The target is Cysteine-rich DPF motif domain-containing protein 1 from Percomorphaceae: MEESTTENPPKTFTCRLCGFSTAFTYYGQKPPNTRAIVLLEECFVTRDPFSPDKEKFLVLGSTCSLCKTCVCVGSDCSLFYTKRFCMQCVGKHLDQFPHQIQAELAKKSPKAAAL

The starting antibody Fv, numbered sequentially along each chain: VH: EVQLVESGGGLVQPGGSLRLSCAASGFTLSNYDMNWVRQAPGKGLEWVGEIMSIQESYTTHYAESVKGRFTISRDDSKNSLYLQMNSLKTEDTAVYYCARGHPWTFPYEDDNYETAPWGQGTTVTVSS VL: DIVMTQTPLSLSVTPGQPASISCKSSQSLSENHPFDLFNWVLQKPGQSPQRLIYEISKRDSGVPDRFSGSGSGTDFTLKISRVEAEDVGVYYCMQELRDTTFGQGTKLEIK

Backbone model:
Amino acid sequence: MEESTTENPPKTFTCRLCGFSTAFTYYGQKPPNTRAIVLLEECFVTRDPFSPDKEKFLVLGSTCSLCKTCVCVGSDCSLFYTKRFCMQCVGKHLDQFPHQIQAELAKKSPKAAAL
Amino acid sequence: EVQLVESGGGLVQPGGSLRLSCAASGFTLSNYDMNWVRQAPGKGLEWVGEIMSIQESYTTHYAESVKGRFTISRDDSKNSLYLQMNSLKTEDTAVYYCARGHPWTFPYEDDNYETAPWGQGTTVTVSS
Amino acid sequence: DIVMTQTPLSLSVTPGQPASISCKSSQSLSENHPFDLFNWVLQKPGQSPQRLIYEISKRDSGVPDRFSGSGSGTDFTLKISRVEAEDVGVYYCMQELRDTTFGQGTKLEIK
């Protein structure tokens, strides 16, 4: 690859709920240089060039398993439990979640419950 | 290498108390729910309870047979899980296992999600 | 409470032959739920339990492909296509949707 450096569009991850936006380096389940790691779902991943040995890649987010909206890993935007769900879908379908998760989310914050 | 090691089992009289420990290594305990499961001699597996780890909250849930008598806690600075057992009954006699549950909000670590490690167990005998 | 009922409770199999274990739940585990929180666990003689299958049909790391899980609703099945001597032990189904409950176990033996 010799040429298109000025014309390569940046690969940009954007959370549809909070607007967080940043460049990502990989999308998939098997980030490069992580021999023992297979993510549970396809994720947007970035590489921190200054990271210590133990933090080579950061998961930015993925798509909601229900509505397919692109969301970041922030706790106000999504929940991961075997798969990722955006917090809007969590709210809509809370009674379909395991009872222990329902109880945990109800305890987290009265402010979050007031959404 | 992911490993769980239980300790603290022993012989105790009915009505007594005992505290079990589970030391985790090879992974960060605070990224996972954790479970206690027991097995009475010659019997099947029975879930005892869990302690969840979601965004700095440690909600616990218990099987009806132990509710009010057992308390699960964790100390993330020691990467350890605990089971406090009070008002013990003869039917609490079992091998007690700790087991790693599901990860929360961080599907990424150097861990392999395709494993669900169990400890080797610690034996509790409640007998007069 | 969700009751998990396994059949058979004991199974004796000639090596190299298939085996099948059924698990029925007292409530649907997949109806109107976005999760597949159903697993199979094996306890070999003298060992701690080990998970074999998670999310109904996904094999844990290191589990041979002769093990397969399937099912939906209230009916779930574990199949072993060719039983080997190392497969002896007690197999439990378990659900994690409403707390956690295990089936009674199915003892697999070689005849």
């Amino acid at each position: 690859m010799e040429e298109s450096t000025t014309e390569n569009p940046p690969k940009t991850f954007t959370c549809r709920l909070c607007g967080f936006s940043t460049a990502f380096t990989y999308y998939g389940q098997k980030p490069p240089n992580t021999r023992a790691i297979v993510l549970l779902e396809e994720c947007f991943v970035t590489r921190d060039p200054f990271s210590p040995d133990k933090e080579k890649f950061l998961v930015l987010g993925s798509t909601c398993s229900l509505c397919k909206t692109c969301v970041c890993v922030g706790s106000d935007c999504s929940l991961f439990y075997t798969k990722r769900f955006c917090m809007q879908c969590v709210g809509k379908h809370l009674d379909q979640f395991p009872h222990q998760i329902q109880a945990e989310l109800a305890k987290k914050s009265p402010k979050a419950a007031a959404l | 290498e992911v490993q769980l090691v239980e300790s603290g089992g022993g012989l105790v009289q009915p009505g007594g108390s005992l505290r079990l420990s589970c030391a985790a290594s090879g992974f960060t305990l605070s990224n996972y729910d954790m479970n206690w499961v027991r097995q009475a001699p010659g019997k099947g597996l029975e879930w005892v309870g869990e302690i969840m780890s979601i965004q700095e909250s440690y909600t616990t849930h218990y099987a009806e047979s132990v509710k009010g008598r057992f308390t699960i806690s964790r100390d993330d600075s020691k990467n350890s899980l605990y089971l406090q057992m009070n008002s013990l009954k003869t039917e609490d006699t079992a091998v007690y296992y700790c087991a790693r549950g599901h990860p929360w909000t961080f599907p990424y670590e150097d861990d392999n999600y395709e494993t669900a490690p169990w400890g080797q167990g610690t034996t509790v005998t409640v007998s007069s | 409470d969700i009751v998990m009922t396994q059949t058979p409770l004991s199974l004796s199999v000639t090596p190299g032959q298939p085996a099948s274990i059924s698990c029925k739940s007292s409530q649907s585990l997949s109806e109107n739920h976005p999760f597949d929180l159903f697993n199979w666990v094996l306890q070999k003689p003298g060992q701690s339990p080990q998970r074999l299958i998670y999310e109904i049909s996904k094999r844990d790391s290191g589990v041979p492909d002769r093990f397969s899980g399937s099912g939906s609703g209230t009916d779930f099945t574990l199949k072993i296509s060719r039983v080997e001597a190392e497969d002896v032990g007690v197999y439990y189904c378990m659900q994690e949707l409403r707390d956690t409950t295990f089936g009674q176990g199915t003892k697999l033996e070689i005849k």

All structures and binding outcomes here are computational predictions rather than measurements.

The first candidate, VH p.Tyr108Met, performs about as well in silico as the starting design, which remains the incumbent. In CDR-H3, Tyr108 rests against target Phe57, whereas methionine finds no lasting partner. New contacts elsewhere, including a salt bridge from VL Asp36 to target Lys83, may offset the loss.

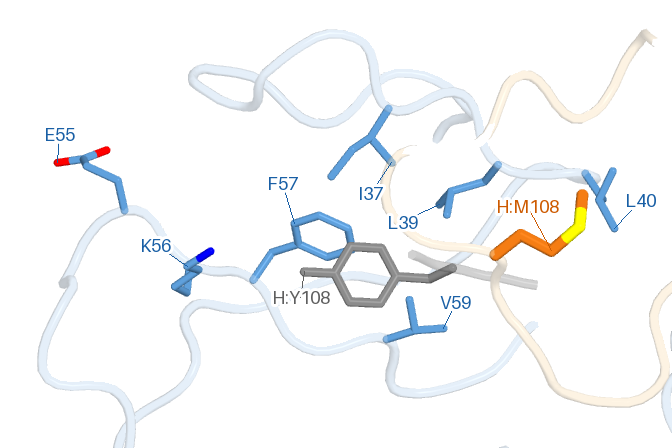
VH p.Tyr108Met near target Phe57, with the old side chain in gray, the new one in orange and target residues in blue. These views use one predicted model apiece and draw its polar contacts as dashes; the description keeps to bonds found in a majority of the models.

With VL p.Phe35Val/p.Leu37Ile, the modelled interaction is essentially unchanged, and the incumbent stays. In CDR-L1, the smaller Val35 still meets target Tyr81, Phe85 and Pro98 but no longer reaches Phe97. Position 37 gives up target Tyr81 and only grazes Pro98. This patch seems to tolerate some variation among hydrophobic side chains.

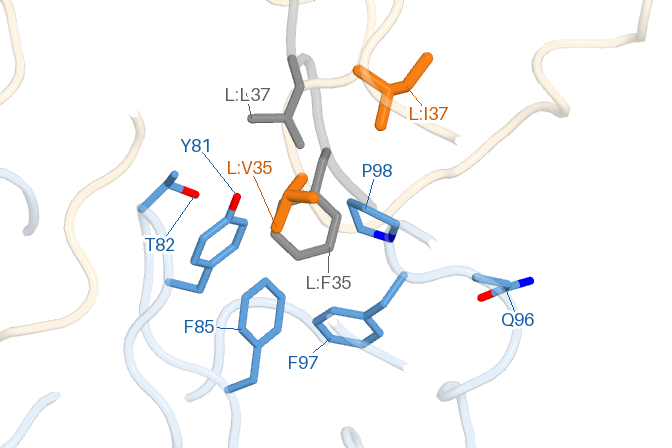
VL p.Phe35Val/p.Leu37Ile beside target Tyr81, Phe85, Phe97 and Pro98.

VH p.Phe106Val/VL p.His33Lys outperforms the incumbent in silico and replaces it. VH Phe106 has no stable contact, but valine settles against target Leu39, Glu41, Cys43 and Phe80. VL Lys33 loses the histidine's contact with target Gln96, which instead hydrogen-bonds to the VL Asn32 backbone. A compact side chain plausibly fits the largely nonpolar patch better, though neither change is tested alone.

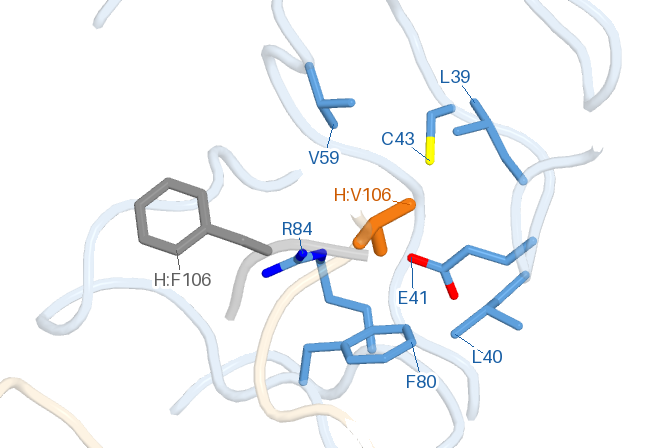
VH p.Phe106Val among target Leu39, Glu41, Cys43 and Phe80.

Next comes VH p.Met52Asp/p.Ile54Pro, and the modelled interaction gets stronger, so both CDR-H2 changes carry forward. Asp52 lies against target Gln100 as methionine does, while Pro54 lacks isoleucine's steady contact with target Glu104. The gains appear nearby: VH Asp33 meets target Tyr81, VH Glu50 meets target Gln100, and the VH Ser57 backbone hydrogen-bonds to target Lys107. The pair may work by repositioning its neighbours.

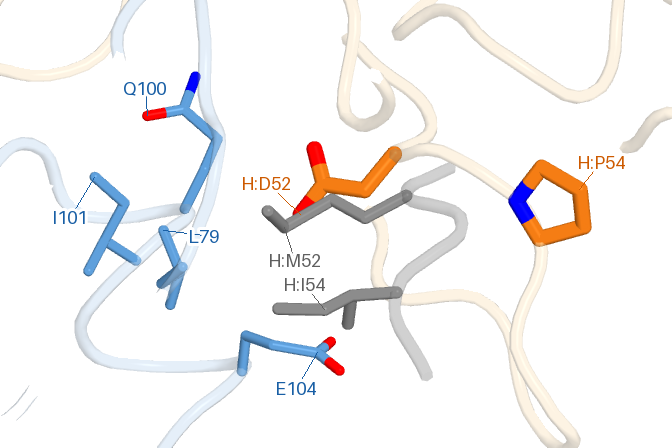
VH p.Met52Asp/p.Ile54Pro with target Gln100 and Glu104.

VH p.Glu109Phe underperforms the incumbent by a wide margin in silico and is dropped. This CDR-H3 position moves from target Ile37 to Leu40, and the recently gained contacts of VH Asp33 and Ser57 disappear. Phenylalanine against leucine is reasonable chemistry, so the cost may lie in a broader shift of the interface.

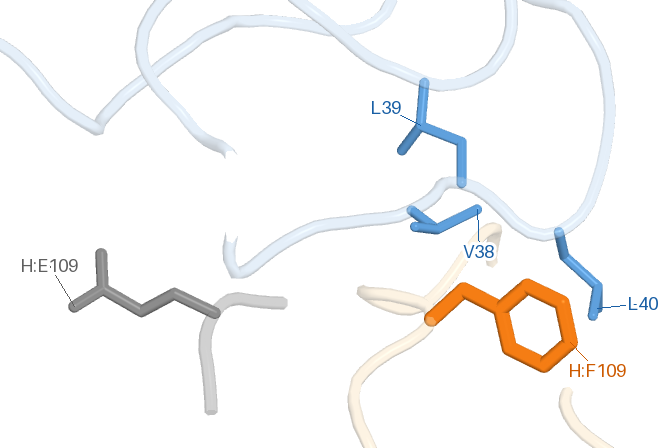
VH p.Glu109Phe near target Val38, Leu39 and Leu40, with the old binder overlaid on the new pose.

For VH p.His102Tyr/p.Val106Pro, the modelled interaction gets weaker, and neither change is kept. Tyr102 touches target Tyr81 and Thr82 but lacks histidine's hydrogen bond to Thr82. Pro106 holds target Phe80 while letting go of Leu39 and Cys43. Either the lost polar contact or the thinner packing could be responsible.

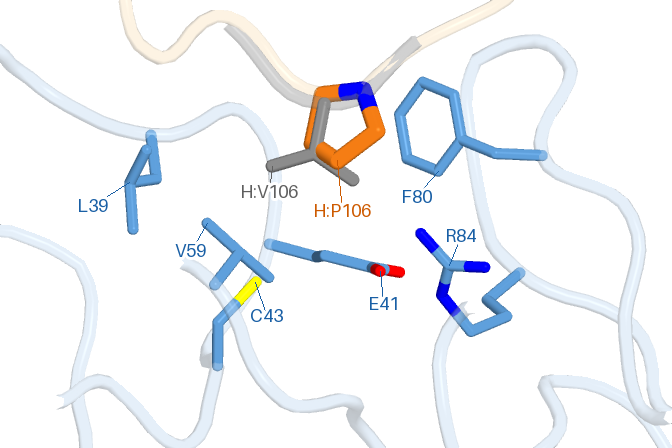
VH p.Val106Pro with target Leu39, Cys43 and Phe80.

The candidate VL p.Pro34Ile/p.Arg98Ser underperforms in silico, leaving the incumbent in place. Ile34 keeps proline's partners and adds target His93 and a backbone hydrogen bond to target Lys83. In CDR-L3, Ser98 retains target His99 but loses arginine's hydrogen bonds to the backbone of target Asp95 and Phe97. VH Glu50 also releases target Gln100. Serine's short reach is a plausible cause, although the pairing leaves that open.

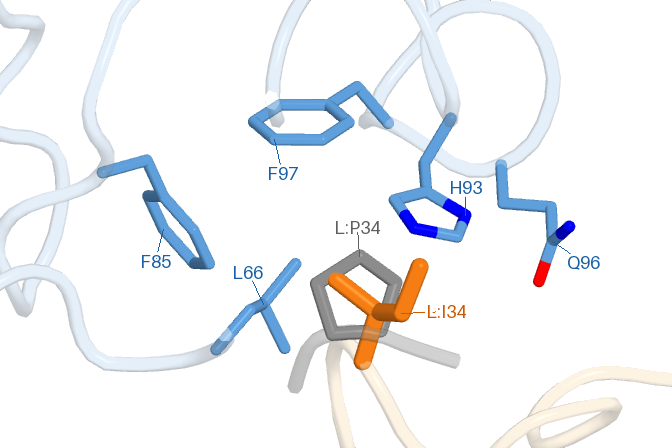
VL p.Pro34Ile among target Leu66, Phe85, His93, Gln96 and Phe97.

VH p.Asp33Met/p.Trp104Tyr makes the modelled interaction much weaker and is rejected. In CDR-H1, Met33 touches target Tyr81 and Gln100 without aspartate's hydrogen bond to Tyr81. Tyr104, smaller than tryptophan, keeps target Tyr81, Ile101 and Glu104 but loses Gln100. The backbone hydrogen bond between VH Pro103 and target Thr82 also goes, suggesting that CDR-H3 sits less well.

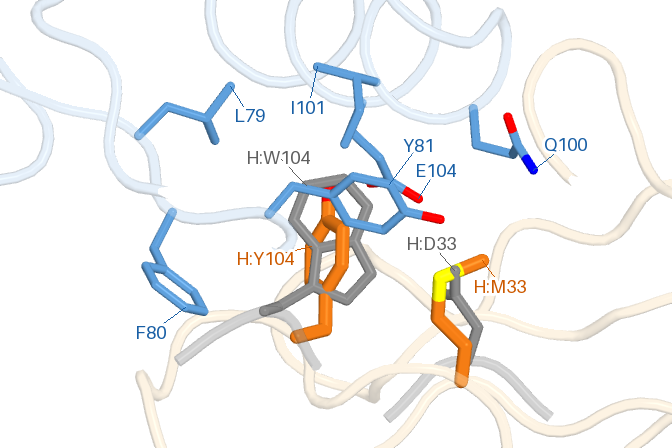
VH p.Asp33Met/p.Trp104Tyr beside target Tyr81, Gln100, Ile101 and Glu104.

On its own, VH p.Asp52Glu underperforms in silico, so aspartate stays. Both acids contact target Gln100, but the extra methylene brings the negative charge close to target Glu104. Repulsion is the likely penalty, and the VH Ser57 backbone also loses its bond to target Lys107.

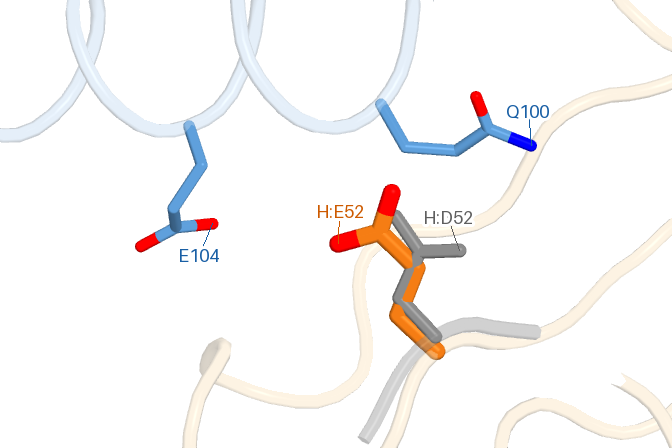
VH p.Asp52Glu with target Gln100 and Glu104.

Under VH p.Asp33Tyr/p.Tyr58Phe the modelled interaction gets weaker, and the incumbent holds. Tyr33 still leans on target Tyr81 but hydrogen-bonds to Glu104 instead, while position 58 loses only a glancing touch on target Lys107. VH Pro103 again parts from target Thr82, and VH Asp52 ends up near target Glu104, hinting that bulk at VH position 33 disturbs its surroundings.

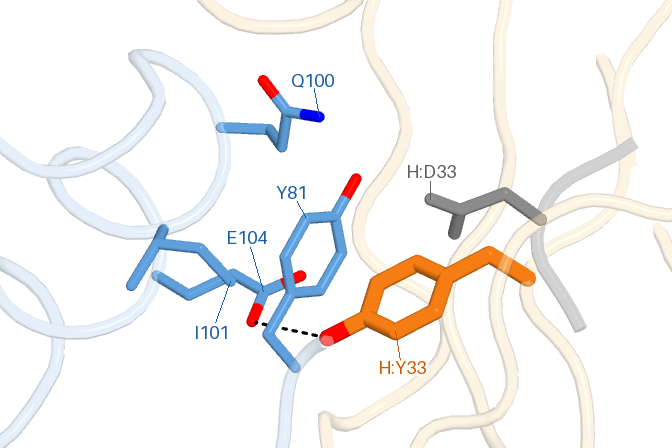
VH p.Asp33Tyr near target Tyr81 and Glu104.

VH p.Asp33Thr/p.Gln55Arg comes out roughly level in silico and is not adopted. Thr33 loses the hydrogen bond to target Tyr81 and scarcely reaches that residue. Where Gln55 only brushes target Glu104, arginine forms a salt bridge, though it also approaches the positive target Lys108. Gains and losses may cancel, or a small residue at VH position 33 may simply cost little.

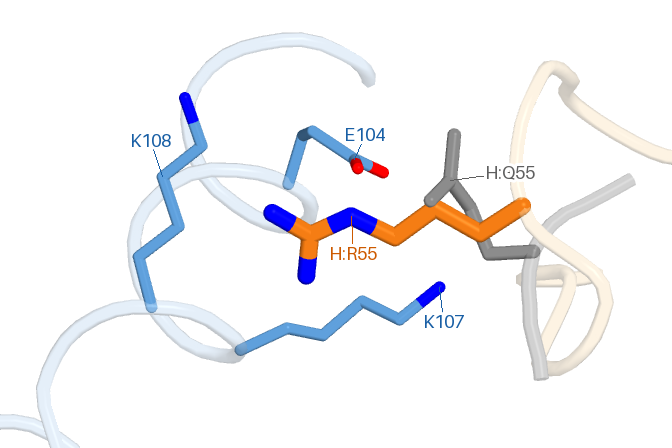
VH p.Gln55Arg with target Glu104, Lys107 and Lys108.

The pair VH p.Trp104Lys/p.Val106Ile heavily underperforms in silico and is discarded. Trp104 spans target Tyr81, Gln100, Ile101 and Glu104, of which lysine keeps only Tyr81. Ile106 loses valine's hold on target Leu39, Cys43 and Phe80, and VH Asp33 detaches from target Tyr81. A flexible, charged chain is probably a poor substitute for the broad indole, but both positions lose packing.

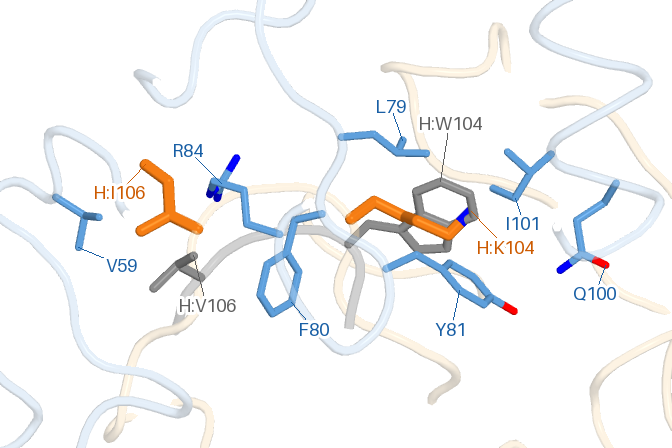
VH p.Trp104Lys/p.Val106Ile among target Phe80, Tyr81, Gln100 and Ile101.

With VH p.Thr105Leu, the modelled interaction gets far weaker, so threonine remains. Either residue merely skims target Phe80. Elsewhere, VH His61 gains target Gln100 and VH Ser57 loses its backbone bond to target Lys107. These small differences do not explain so large a drop.

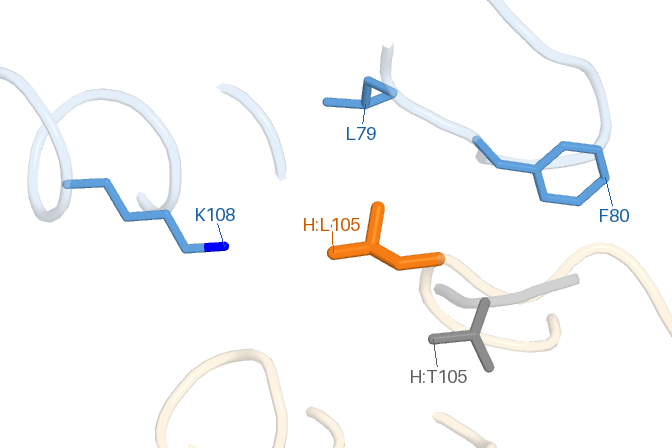
VH p.Thr105Leu near target Leu79, Phe80 and Lys108.

VH p.Pro107Val outperforms in silico and becomes the incumbent. Proline lightly touches target Leu39 and Leu40, and valine is just as slight against Ile37, Val38 and Leu39. The flanking residues, however, gain backbone-to-backbone hydrogen bonds, VH Val106 with target Leu40 and VH Tyr108 with target Val38. Replacing proline with a strand-favoring residue probably lets CDR-H3 extend alongside this target loop, outweighing some lost packing at target Pro98 and Gln100.

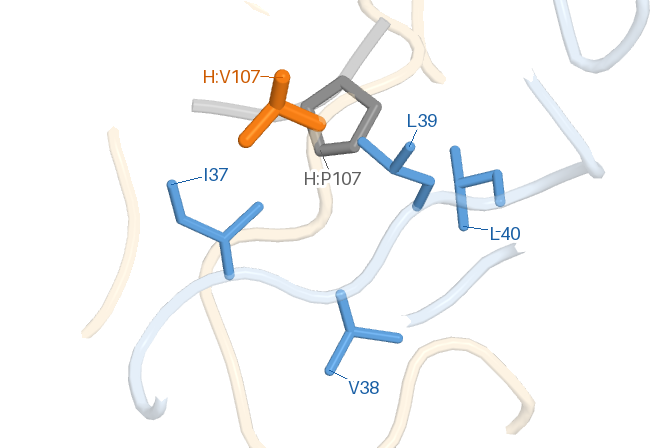
VH p.Pro107Val alongside target Ile37, Val38, Leu39 and Leu40.

The candidate VH p.Pro103Asp underperforms severely in silico and is set aside. Pro103 nestles against target Leu40 and Thr82 and shares a backbone hydrogen bond with Thr82. The aspartate variant yields no reliable placement of the complex, so its contacts cannot be read. Losing rigidity and putting a charge beside leucine are both possible causes.

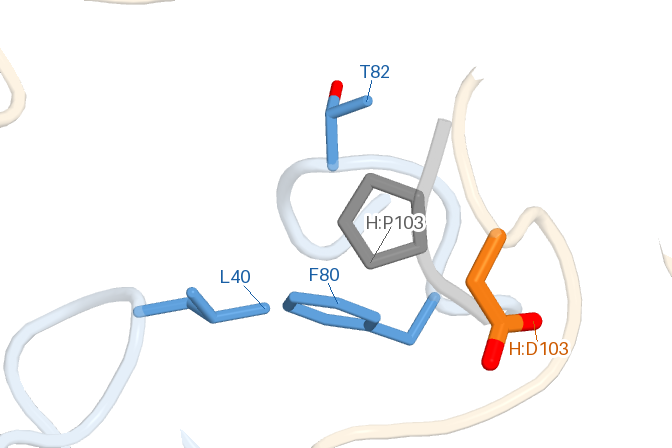
VH p.Pro103Asp with target Leu40, Phe80 and Thr82.

VH p.Asp33Phe leaves the modelled interaction much weaker, and the incumbent stands. The ring contacts target Tyr81 and Gln100 but cannot supply aspartate's hydrogen bond to Tyr81. VH His102 and Pro103 both lose their hydrogen bonds to target Thr82. Since the threonine candidate also lacks the Tyr81 bond yet holds level, crowding seems the likelier explanation.

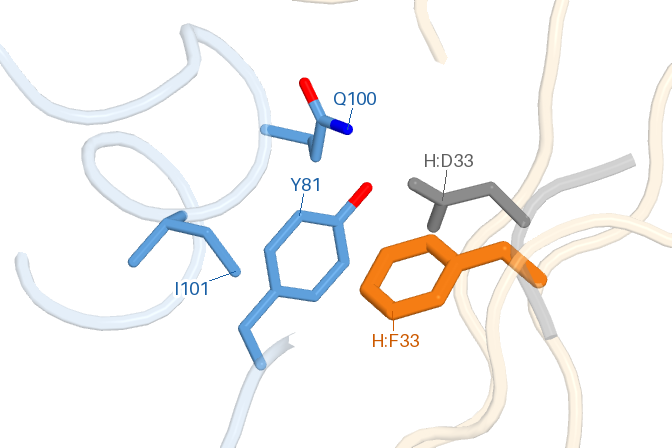
VH p.Asp33Phe beside target Tyr81, Gln100 and Ile101.

VH p.Asp52Met/p.Thr105Tyr underperforms in silico and is not kept. Position 52 still contacts target Gln100, and position 105 still only grazes target Leu40 and Phe80. Nearby, VH Asp33 loses its packing against target Tyr81, and VH Trp104 trades target Gln100 for Leu79. The cost looks indirect and cannot be assigned to either change.

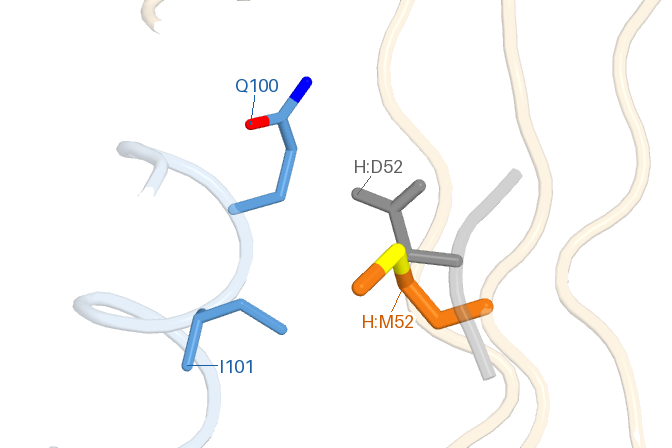
VH p.Asp52Met with target Gln100 and Ile101.

The best design overall carries VH p.Met52Asp/p.Ile54Pro/p.Phe106Val/p.Pro107Val and VL p.His33Lys, has a confidently predicted interface, and far outperforms the start in silico: VH: EVQLVESGGGLVQPGGSLRLSCAASGFTLSNYDMNWVRQAPGKGLEWVGEIDSPQESYTTHYAESVKGRFTISRDDSKNSLYLQMNSLKTEDTAVYYCARGHPWTVVYEDDNYETAPWGQGTTVTVSS VL: DIVMTQTPLSLSVTPGQPASISCKSSQSLSENKPFDLFNWVLQKPGQSPQRLIYEISKRDSGVPDRFSGSGSGTDFTLKISRVEAEDVGVYYCMQELRDTTFGQGTKLEIK

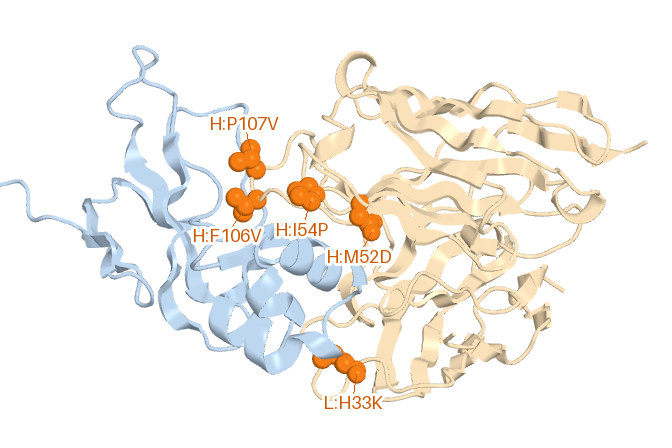
The whole final complex, with the target in pale blue, the binder in pale orange and side chains that differ from the start as orange spheres.

Against this target, the predictions favor a CDR-H3 that combines close packing with backbone pairing. VH His102 and Pro103 hydrogen-bond to target Thr82, and the large aromatic VH Trp104 covers target Tyr81, Gln100 and Glu104. A compact valine at VH 106 suits the patch around target Leu39, Cys43 and Phe80, while valine in place of proline at VH 107 appears to allow pairing with target Val38 and Leu40.

Around that core, they favor short side chains: aspartate at VH 33 to hydrogen-bond with target Tyr81, and aspartate over glutamate at VH 52. Nonpolar VL Pro34 and Phe35 cover target Phe85 and Phe97, with some latitude at position 35, and the long VL Arg98 reaches target His99 and the neighbouring backbone.

They disfavor bulk at VH 33, a longer acid near target Glu104, aspartate at VH 103, leucine at VH 105 and phenylalanine at VH 109. Replacing VH Trp104 also looks costly, though that evidence comes only from paired changes.